# Design review: an antibody Fv against a plasmid stabilization protein

The target was a plasmid stabilization protein from the Patescibacteria group. Its site combined an N-terminal strand, the helical surface that follows it, and a charged loop and strand later in the chain.

Target sequence: MYRPTYTRRFEKEIKKFPKKEQVGILEKIESILENPRKFSIKLETTQPTVYRLRAGEYRIFFGLDDREKIMKIAKVERRTTQTYR

Starting Fv: VH: DVQLQESGPSLVKPSQTLSLTCSVTGDLLKFFWISWIRKFPGNRLEYMGYVSVSGKTYYNPSLKSRISITRDTSKNQYYLDLNSVTTEDTATYYCANFPLDYWGQGTLVTVSA VL: DIVLTQSPATLSVTPGNSVSLSCRASQSVGALLHWYQQKSHESPRLLIKAASTRVSGIPSRFSGSGSGTDFTLSINSVETEDFGMYFCQQSQSRPLTFGGGTKLEIK

Predicted structure:
């Protein structure tokens, strides 16, 4: 199981969202710790490698350290909405 | 700049519930998984369990019928309850983050009649 | 549970000499073996993570090696502040387990 760590950027970004949605984001991260690669999209152009996870209206970006088995959560952003209501 | 501090009674009678509090301060604390570890007389360390950021728990199977780990994130406090204690539960109790790189100072709990 | 066996139980050393502490796992832990120091009346302090990665702020005289089942913590030129207990800990399998410790003491 990977151990999650969180960047200061992620902490600042997640605080902007309603608390219920913050919990949902964290629950989604924790749900994939056994196999982060299976449930995410690898972004091929990045060094170090970055993965993207969808959590409802949010996208979560993270890196992996396989030697220390760490999932480093780098940022979270809200997906673009098309319309109001 | 993370600080953890254990608090609670230093003496508990057999068959009672041992209840401890971990108070956490510092910048990144709301995303910490909090673990409880105890050190017996004779320097043996035992990992007791954790509570995750989302409130999921893991308990060491040796303790799972007796242990409860809970939290109040609004207070940055984390709680250990150990039921039905015996003198064999006498130990120094620590809270720490997961993966155990920040530790509290420890609190000695003696179980004695 | 993965049992970690540390040896020797006590190691007496004159400051300035070098020492090695052993930790052997009952089954493979890969590289997920960590080393802690605990001085009297203090909490454990993480020294080495993932077998060989020194934690920021830990003196370079501390080093770790090994993988699988056999691990070593080395202290080059022991200083008086280094005396105390040393524990290994594995994070490969739950529950997390600790070794029985090695006491490093002045000869």
């Amino acid at each position: 199981m990977y151990r999650p760590t969180y960047t200061r950027r992620f902490e600042k970004e997640i605080k902007k969202f309603p608390k219920k949605e913050q919990v949902g984001i964290l629950e989604k991260i924790e749900s994939i710790l056994e196999n982060p690669r299976k449930f995410s999209i690898k972004l091929e152009t990045t060094q170090p490698t970055v993965y993207r996870l969808r959590a409802g209206e949010y996208r979560i970006f993270f890196g992996l350290d396989d030697r220390e088995k760490i999932m480093k959560i780098a940022k979270v952003e809200r997906r673009t909405t098309q319309t109001y209501r | 700049d993370v600080q953890l501090q254990e608090s609670g009674p230093s003496l508990v009678k057999p068959s009672q519930t041992l209840s401890l509090t971990c108070s956490v301060t510092g910048d990144l604390l709301k995303f910490f998984w909090i673990s409880w570890i105890r050190k017996f007389p004779g320097n043996r360390l035992e990992y007791m369990g954790y509570v995750s950021v989302s409130g999921k728990t893991y308990y060491n199977p040796s303790l799972k019928s007796r242990i409860s780990i809970t939290r109040d994130t609004s207070k940055n406090q984390y709680y250990l309850d150990l039921n039905s204690v015996t003198t064999e539960d006498t130990a120094t109790y620590y809270c720490a983050n997961f993966p155990l790189d920040y530790w509290g100072q420890g609190t000695l709990v003696t179980v004695s009649a | 549970d993965i049992v970690l066996t540390q040896s020797p139980a006590t190691l007496s050393v004159t400051p300035g000499n070098s020492v090695s502490l052993s930790c052997r796992a009952s089954q493979s832990v890969g590289a997920l073996l960590h080393w802690y120091q605990q001085k009297s009346h203090e909490s454990p302090r993480l020294l080495i993570k993932a077998a060989s990665t020194r934690v920021s702020g830990i003196p370079s005289r501390f080093s770790g090696s090994g993988s699988g089942t056999d691990f070593t913590l080395s202290i080059n030129s022991v200083e008086t502040e280094d005396f105390g207990m040393y524990f290994c800990q594995q994070s490969q399998s739950r529950p997390l387990t600790f070794g029985g410790g090695t006491k490093l003491e002045i000869k």

All structures and effects on binding described here came from computational prediction, not laboratory measurement. Numbering is sequential along each chain. Binder residues carry VH or VL, and residues without a prefix belong to the target.

In the starting design, VH F31 lay against Y6, F10, E11, I14 and L26, while VH W33, VH S52 and VH S54 gathered around E30. VH F98 and VH P99 met the strand at R3, and VL covered R67, E68 and K69. Each trial was made from, and compared with, the best design up to that point, called the parent sequence.

## CDR-L1 and the charged loop

Trial 1 introduced VL L32R, and predicted binding appeared greatly diminished. The leucine had rested against E68 and K69, whereas the variant could not be placed reliably on the target. Arginine could in principle pair with E68, but its length and charge may have been awkward so near R67 and K69.

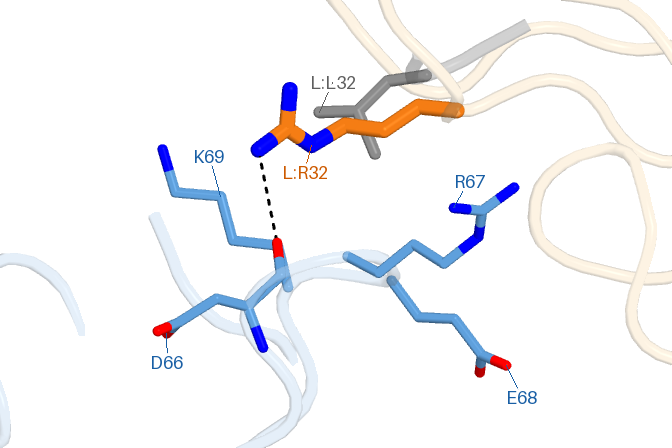
VL L32R beside D66, R67, E68 and K69, with the old side chain in gray, the new one in orange and target residues in blue. Here and below, any dashes link polar atoms that lie close in one sampled model; some don't hold up in repeat predictions, and the text doesn't count them.

## CDR-H1 and CDR-H2 on the helical surface

Trial 2 combined VH F31K + VH S52R + VL T53Y, and modelled binding moved downward. The parent residues had supplied aromatic packing around Y6 and F10, a hydrogen bond to E30 and a hydrogen bond to R67, respectively. No dependable structure emerged, and the loss could not be assigned to any one change.

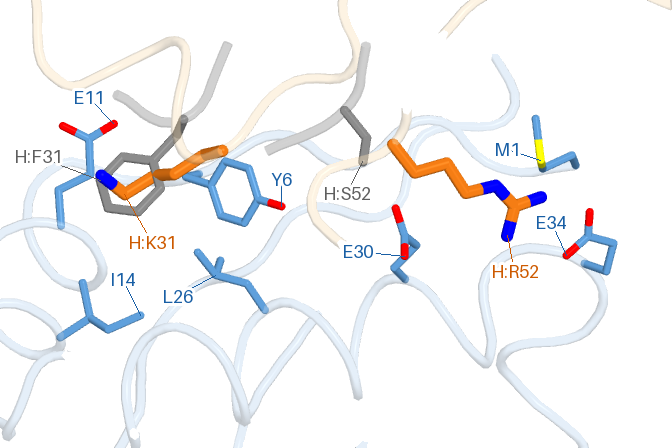
VH F31K + VH S52R among target residues including Y6, E11, I14, L26 and E30.

In trial 3, VH S54D was predicted to be strongly unfavorable for binding. The serine had sat against E27 and hydrogen-bonded to E30 through both backbone and side chain. The variant's placement was uncertain, but a carboxylate beside these glutamates would probably be repelled, and it could not donate the hydroxyl's hydrogen bond.

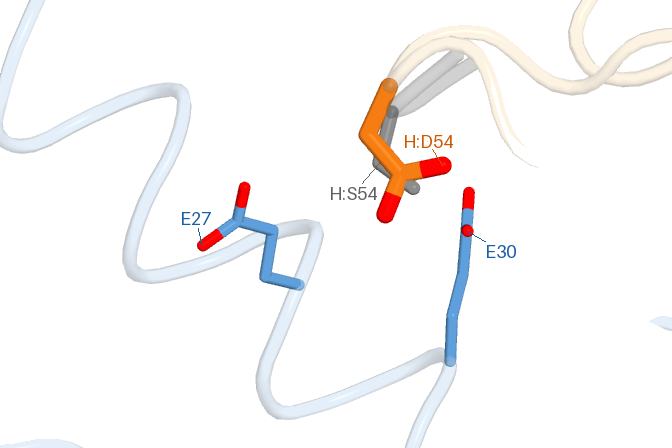
VH S54D near E27 and E30, with the variant superimposed on the parent's pose.

In trial 4, computed binding strength for VH F31K + VH V53P seemed lower than for the parent sequence. Lysine removed the aromatic ring, while proline replaced a valine that had touched L26 and bonded to E30 through its backbone. Proline has no amide hydrogen to donate, so either change could have hurt, and there was no trustworthy structure to distinguish them.

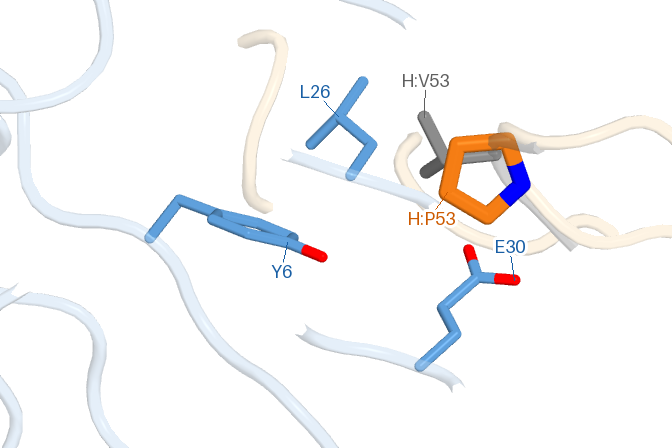
VH V53P near Y6, L26 and E30, with the variant superimposed on the parent's pose.

With VH K30I + VH F31Y + VL S52T in trial 5, predicted binding appeared essentially unaffected. VH K30 had grazed K15 and Q22 and VH F31 had packed broadly, yet neither replacement kept a steady contact. VL T52 brushed R67 as the serine had, and VL T53 lost its hydrogen bond there. The contacts did not explain why these losses were tolerated, and the parent sequence was retained.

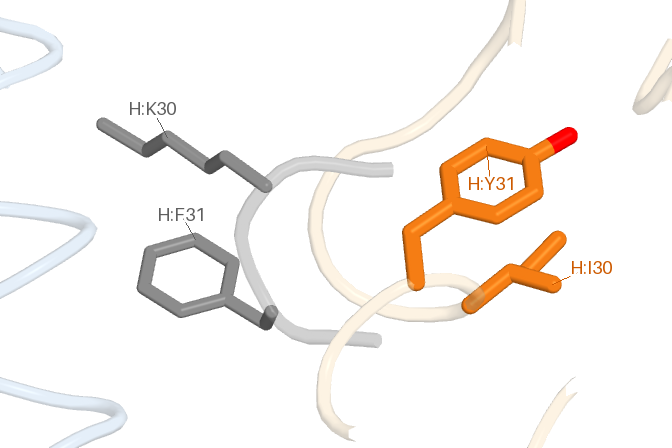
VH F31Y + VH K30I, with the parent superimposed on the new pose and no target residue close enough to draw.

Trial 6 made VH S54Q, and per the model, binding moved downward. The hydroxyl that had bonded to E30 gave way to a longer amide, and the complex had no well-defined arrangement. Since glutamine is neutral, charge repulsion alone was unlikely to explain this position's sensitivity.

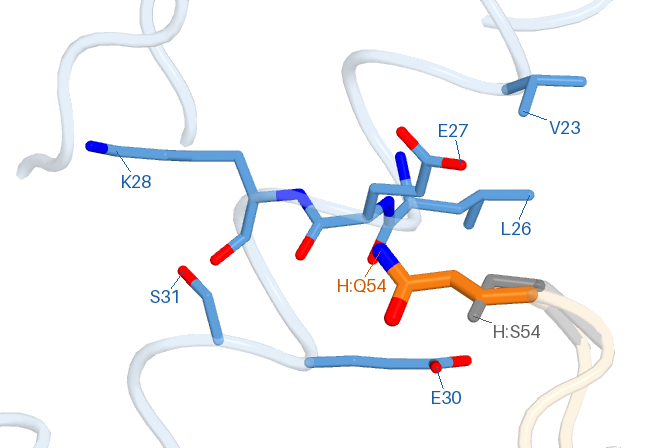
VH S54Q superimposed on the parent's pose, with nearby residues including L26, E27 and E30.

In trial 7, VH S54N was unfavorable for predicted binding. This shorter amide also left the complex uncertain. Together, the substitutions suggested that the space beside E27 and E30 suited a small hydroxyl, with aspartate's charge adding to the cost of a poor fit.

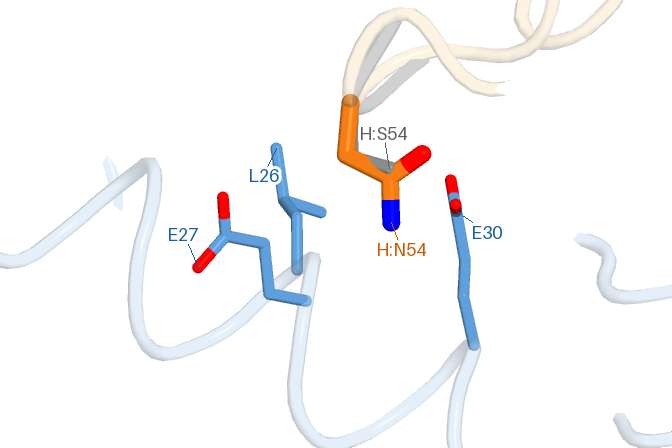
VH S54N superimposed on the parent's pose beside L26, E27 and E30.

## CDR-H3 on the N-terminal strand

In trial 8, modelled binding strength for VH P99L seemed higher than for the parent sequence. Leucine kept proline's packing against R3 and added a backbone hydrogen bond to it, plausibly because an amide hydrogen was now available. VH F98 gained contact with P4 and VL A31 with R67, although the VL K49 salt bridge to E68 and the VL T53 hydrogen bond to R67 disappeared. The change was carried forward.

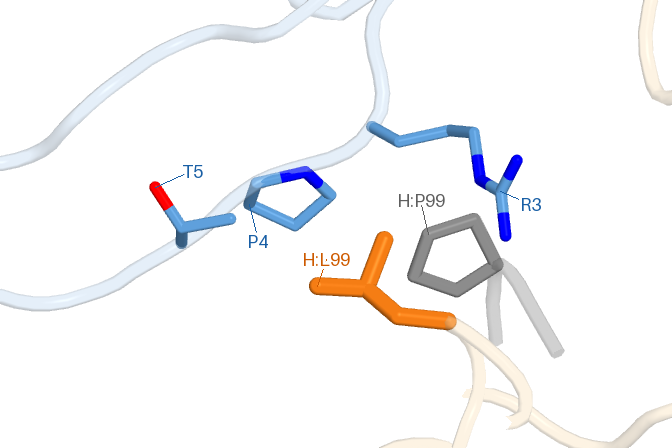
VH P99L beside R3, P4 and T5.

## The helical surface and the VL edge

With VH F32L + VH V53A in trial 9, predicted binding appeared greatly enhanced. Neither residue at VH position 32 held a steady target contact. VH V53 had leaned on E27 in this parent, whereas alanine only skimmed Y6, L26 and E30.

Elsewhere, VH D27 gained a salt bridge with R8, VH F31 picked up I14, and VH W33 shifted from M1 to P4. VH L99 lost its backbone bond to R3, and VL A31 its packing against R67. The smaller side chains may have let the loops settle differently, though their contributions were not separated. Both were kept.

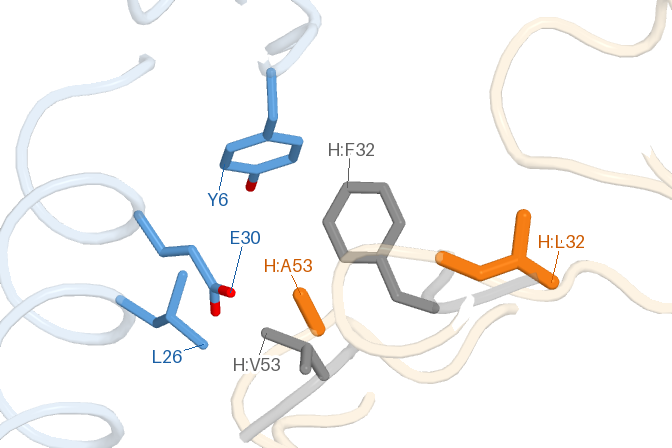
VH V53A + VH F32L with Y6, L26 and E30, the parent being superimposed on the new pose.

Trial 10 introduced VH I34P + VL G30E + VL A31S, and computed binding moved upward. VL E30 formed a salt bridge with K69 where glycine had made no lasting contact, and VL S31 turned a glancing approach to R67 into a hydrogen bond with its backbone. VH position 34 remained outside the interface.

VH G26 also gained a backbone bond to R8, and VH A53 settled against L26. Against that, VH D27 approached the like-charged E11, VH L28 left E11, and VH F31 left I14 and L26. Better polar pairing at the VL edge was a plausible, though not isolated, cause of the gain. All three changes entered the parent sequence.

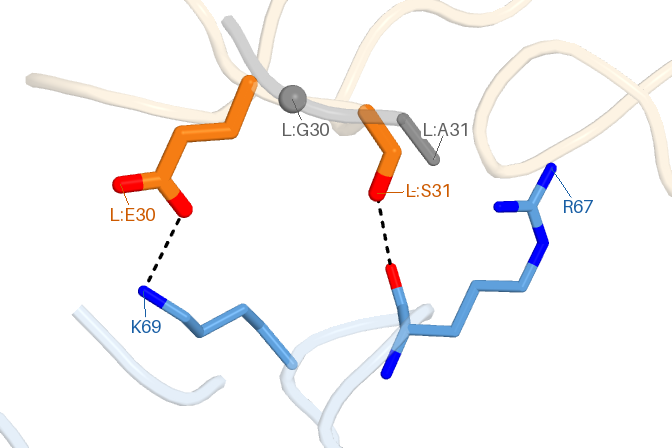
VL A31S + VL G30E beside R67 and K69.

## CDR-H1 around Y6 and Q22

In trial 11, VH K30H + VH W33K + VL T53N was predicted to be strongly unfavorable. VH W33 had packed against P4, E30 and L33 and hydrogen-bonded to Y6, while VH K30 had only grazed Q22, and VL T53 the charged loop. Losing the indole was the likeliest cause, but the changes came together and the variant had no reliable structure.

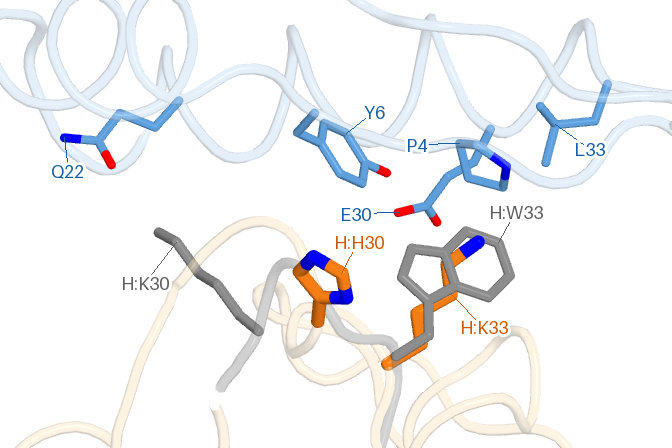
VH W33K + VH K30H superimposed on the parent's pose, with P4, Y6, Q22, E30 and L33.

In trial 12, expected binding strength for VH K30R seemed level with the parent sequence. Arginine converted lysine's faint contact with Q22 into a hydrogen bond and also reached L26. Ordering and desolvating a flexible side chain may have offset those gains, and the change was not kept.

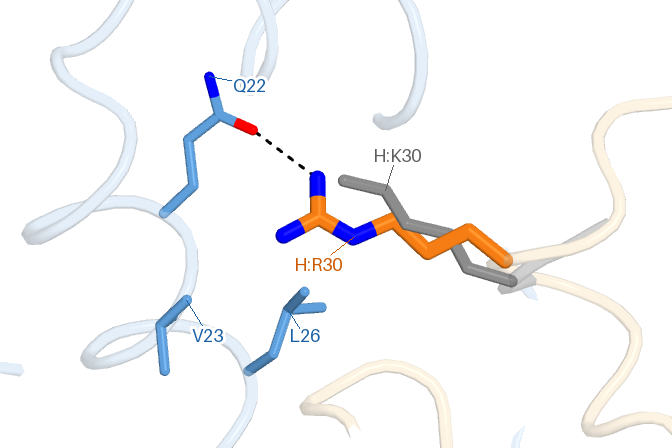
VH K30R beside Q22, V23 and L26.

With VH F31I in trial 13, modelled binding appeared diminished. Phenylalanine had covered Y6, F10 and E11, but isoleucine held no stable contact. The VH G26 bond to R8 and VH L99 packing against I70 also went, as did the close approach of VH D27 to E11. Since tyrosine had been tolerated alongside other changes, aromatic shape may have mattered more than hydrophobicity alone.

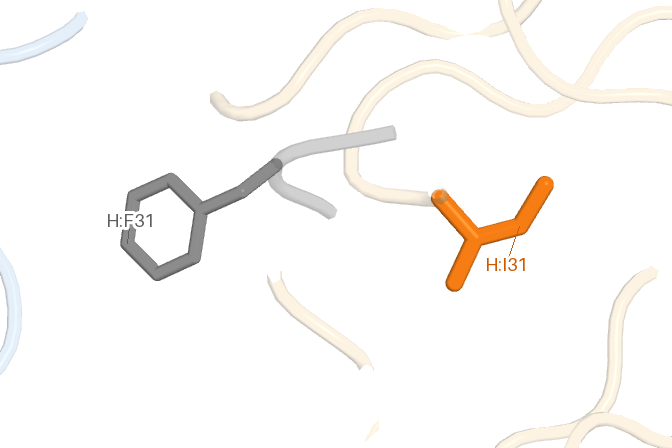
VH F31I, with the parent superimposed on the new pose and no target residue within drawing range.

## Contacts around R3 and E30

After VH K56H + VL A51Q + VL S91Q in trial 14, predicted binding moved neither clearly up nor down. VL Q91 retained serine's packing against R3 and added a hydrogen bond, while VL Q51 newly brushed R67. However, VH H56 only skimmed E27 and E30 where lysine had rested on E27, and VH L99 lost I70. Gains and losses may have cancelled, and the parent sequence stood.

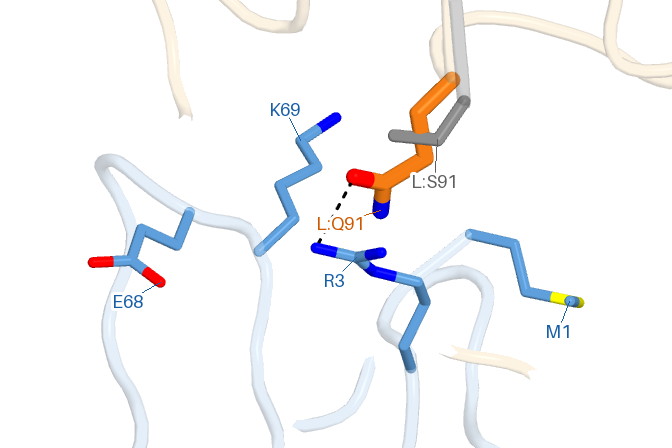
VL S91Q with M1, R3, E68 and K69.

In trial 15, VH S52I was strongly unfavorable for computed binding. Isoleucine still touched E30 but could not supply serine's hydrogen bond, probably leaving the carboxylate against a nonpolar surface. Its bulk may also have displaced neighbors, since VH W33 lost its bond to Y6, VH K56 its packing against E27, and VH D27 its packing against R8.

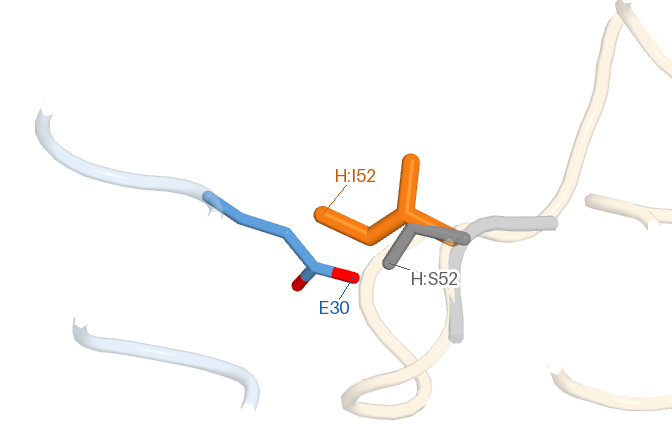
VH S52I beside E30.

In trial 16, predicted binding strength for VH F31V + VH F98Y seemed lower than for the parent sequence. Valine gave up the contacts with Y6, F10 and E11. VH Y98 kept R3 and added a backbone bond to it, but no longer covered M1 and P4. CDR-H1 contacts also shifted: VH L29 met R8 and E11 and VH L32 met Y6, while VH G26 lost its bond to R8 and VH D27 its R8 packing and proximity to E11. The result resembled VH F31I, although the tyrosine may have contributed.

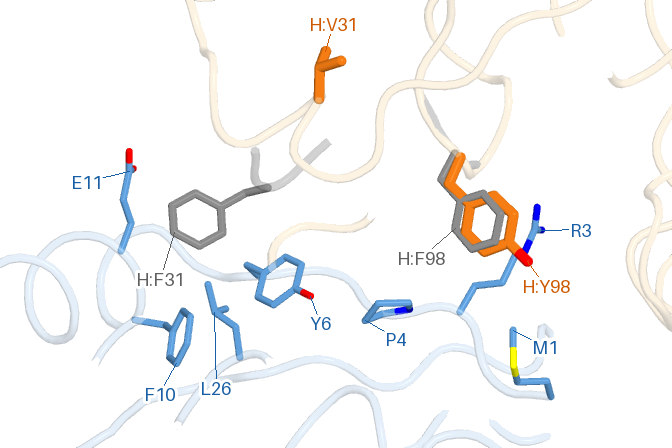
VH F98Y + VH F31V among target residues including M1, R3, P4, Y6, F10 and E11.

## The whole interface

The best design came from trial 10 and was predicted to bind far better than the start. It carried VH F32L + VH I34P + VH V53A + VH P99L + VL G30E + VL A31S.

Final Fv: VH: DVQLQESGPSLVKPSQTLSLTCSVTGDLLKFLWPSWIRKFPGNRLEYMGYVSASGKTYYNPSLKSRISITRDTSKNQYYLDLNSVTTEDTATYYCANFLLDYWGQGTLVTVSA VL: DIVLTQSPATLSVTPGNSVSLSCRASQSVESLLHWYQQKSHESPRLLIKAASTRVSGIPSRFSGSGSGTDFTLSINSVETEDFGMYFCQQSQSRPLTFGGGTKLEIK

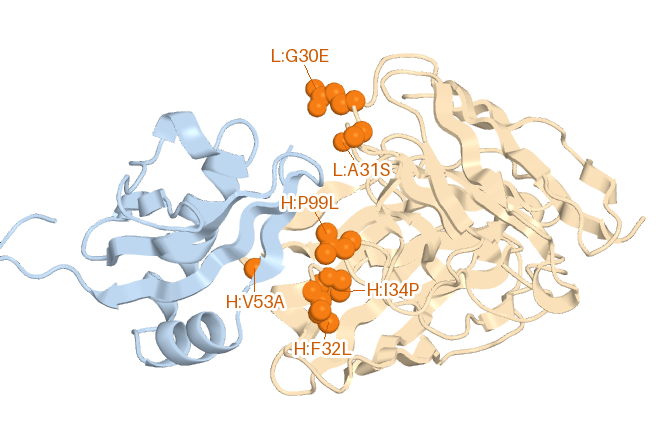
The final complex, with the target in pale blue, the binder in pale orange and side chains that differ from the start as orange spheres.

The predictions favored small hydroxyl side chains at VH 52 and VH 54 to engage E30, and an aromatic ring at VH 31, where phenylalanine covered Y6, F10 and E11. They also preferred leucine to proline at VH 99, against R3, T5 and I70, and leucine to arginine at VL 32, against E68 and K69.

Evidence from combined changes was less direct. It supported keeping VH W33 and VH F98, using the smaller VH L32 and VH A53 together, and pairing an acidic VL 30 with K69 and a small polar VL 31 with the R67 backbone, alongside VH P34.

The predictions argued against acidic or larger residues at VH 54, nonpolar bulk at VH 52, and branched aliphatic residues at VH 31. Extra hydrogen bonds to Q22 or R3 did not reliably improve modelled binding, so each new contact needed weighing against those it displaced.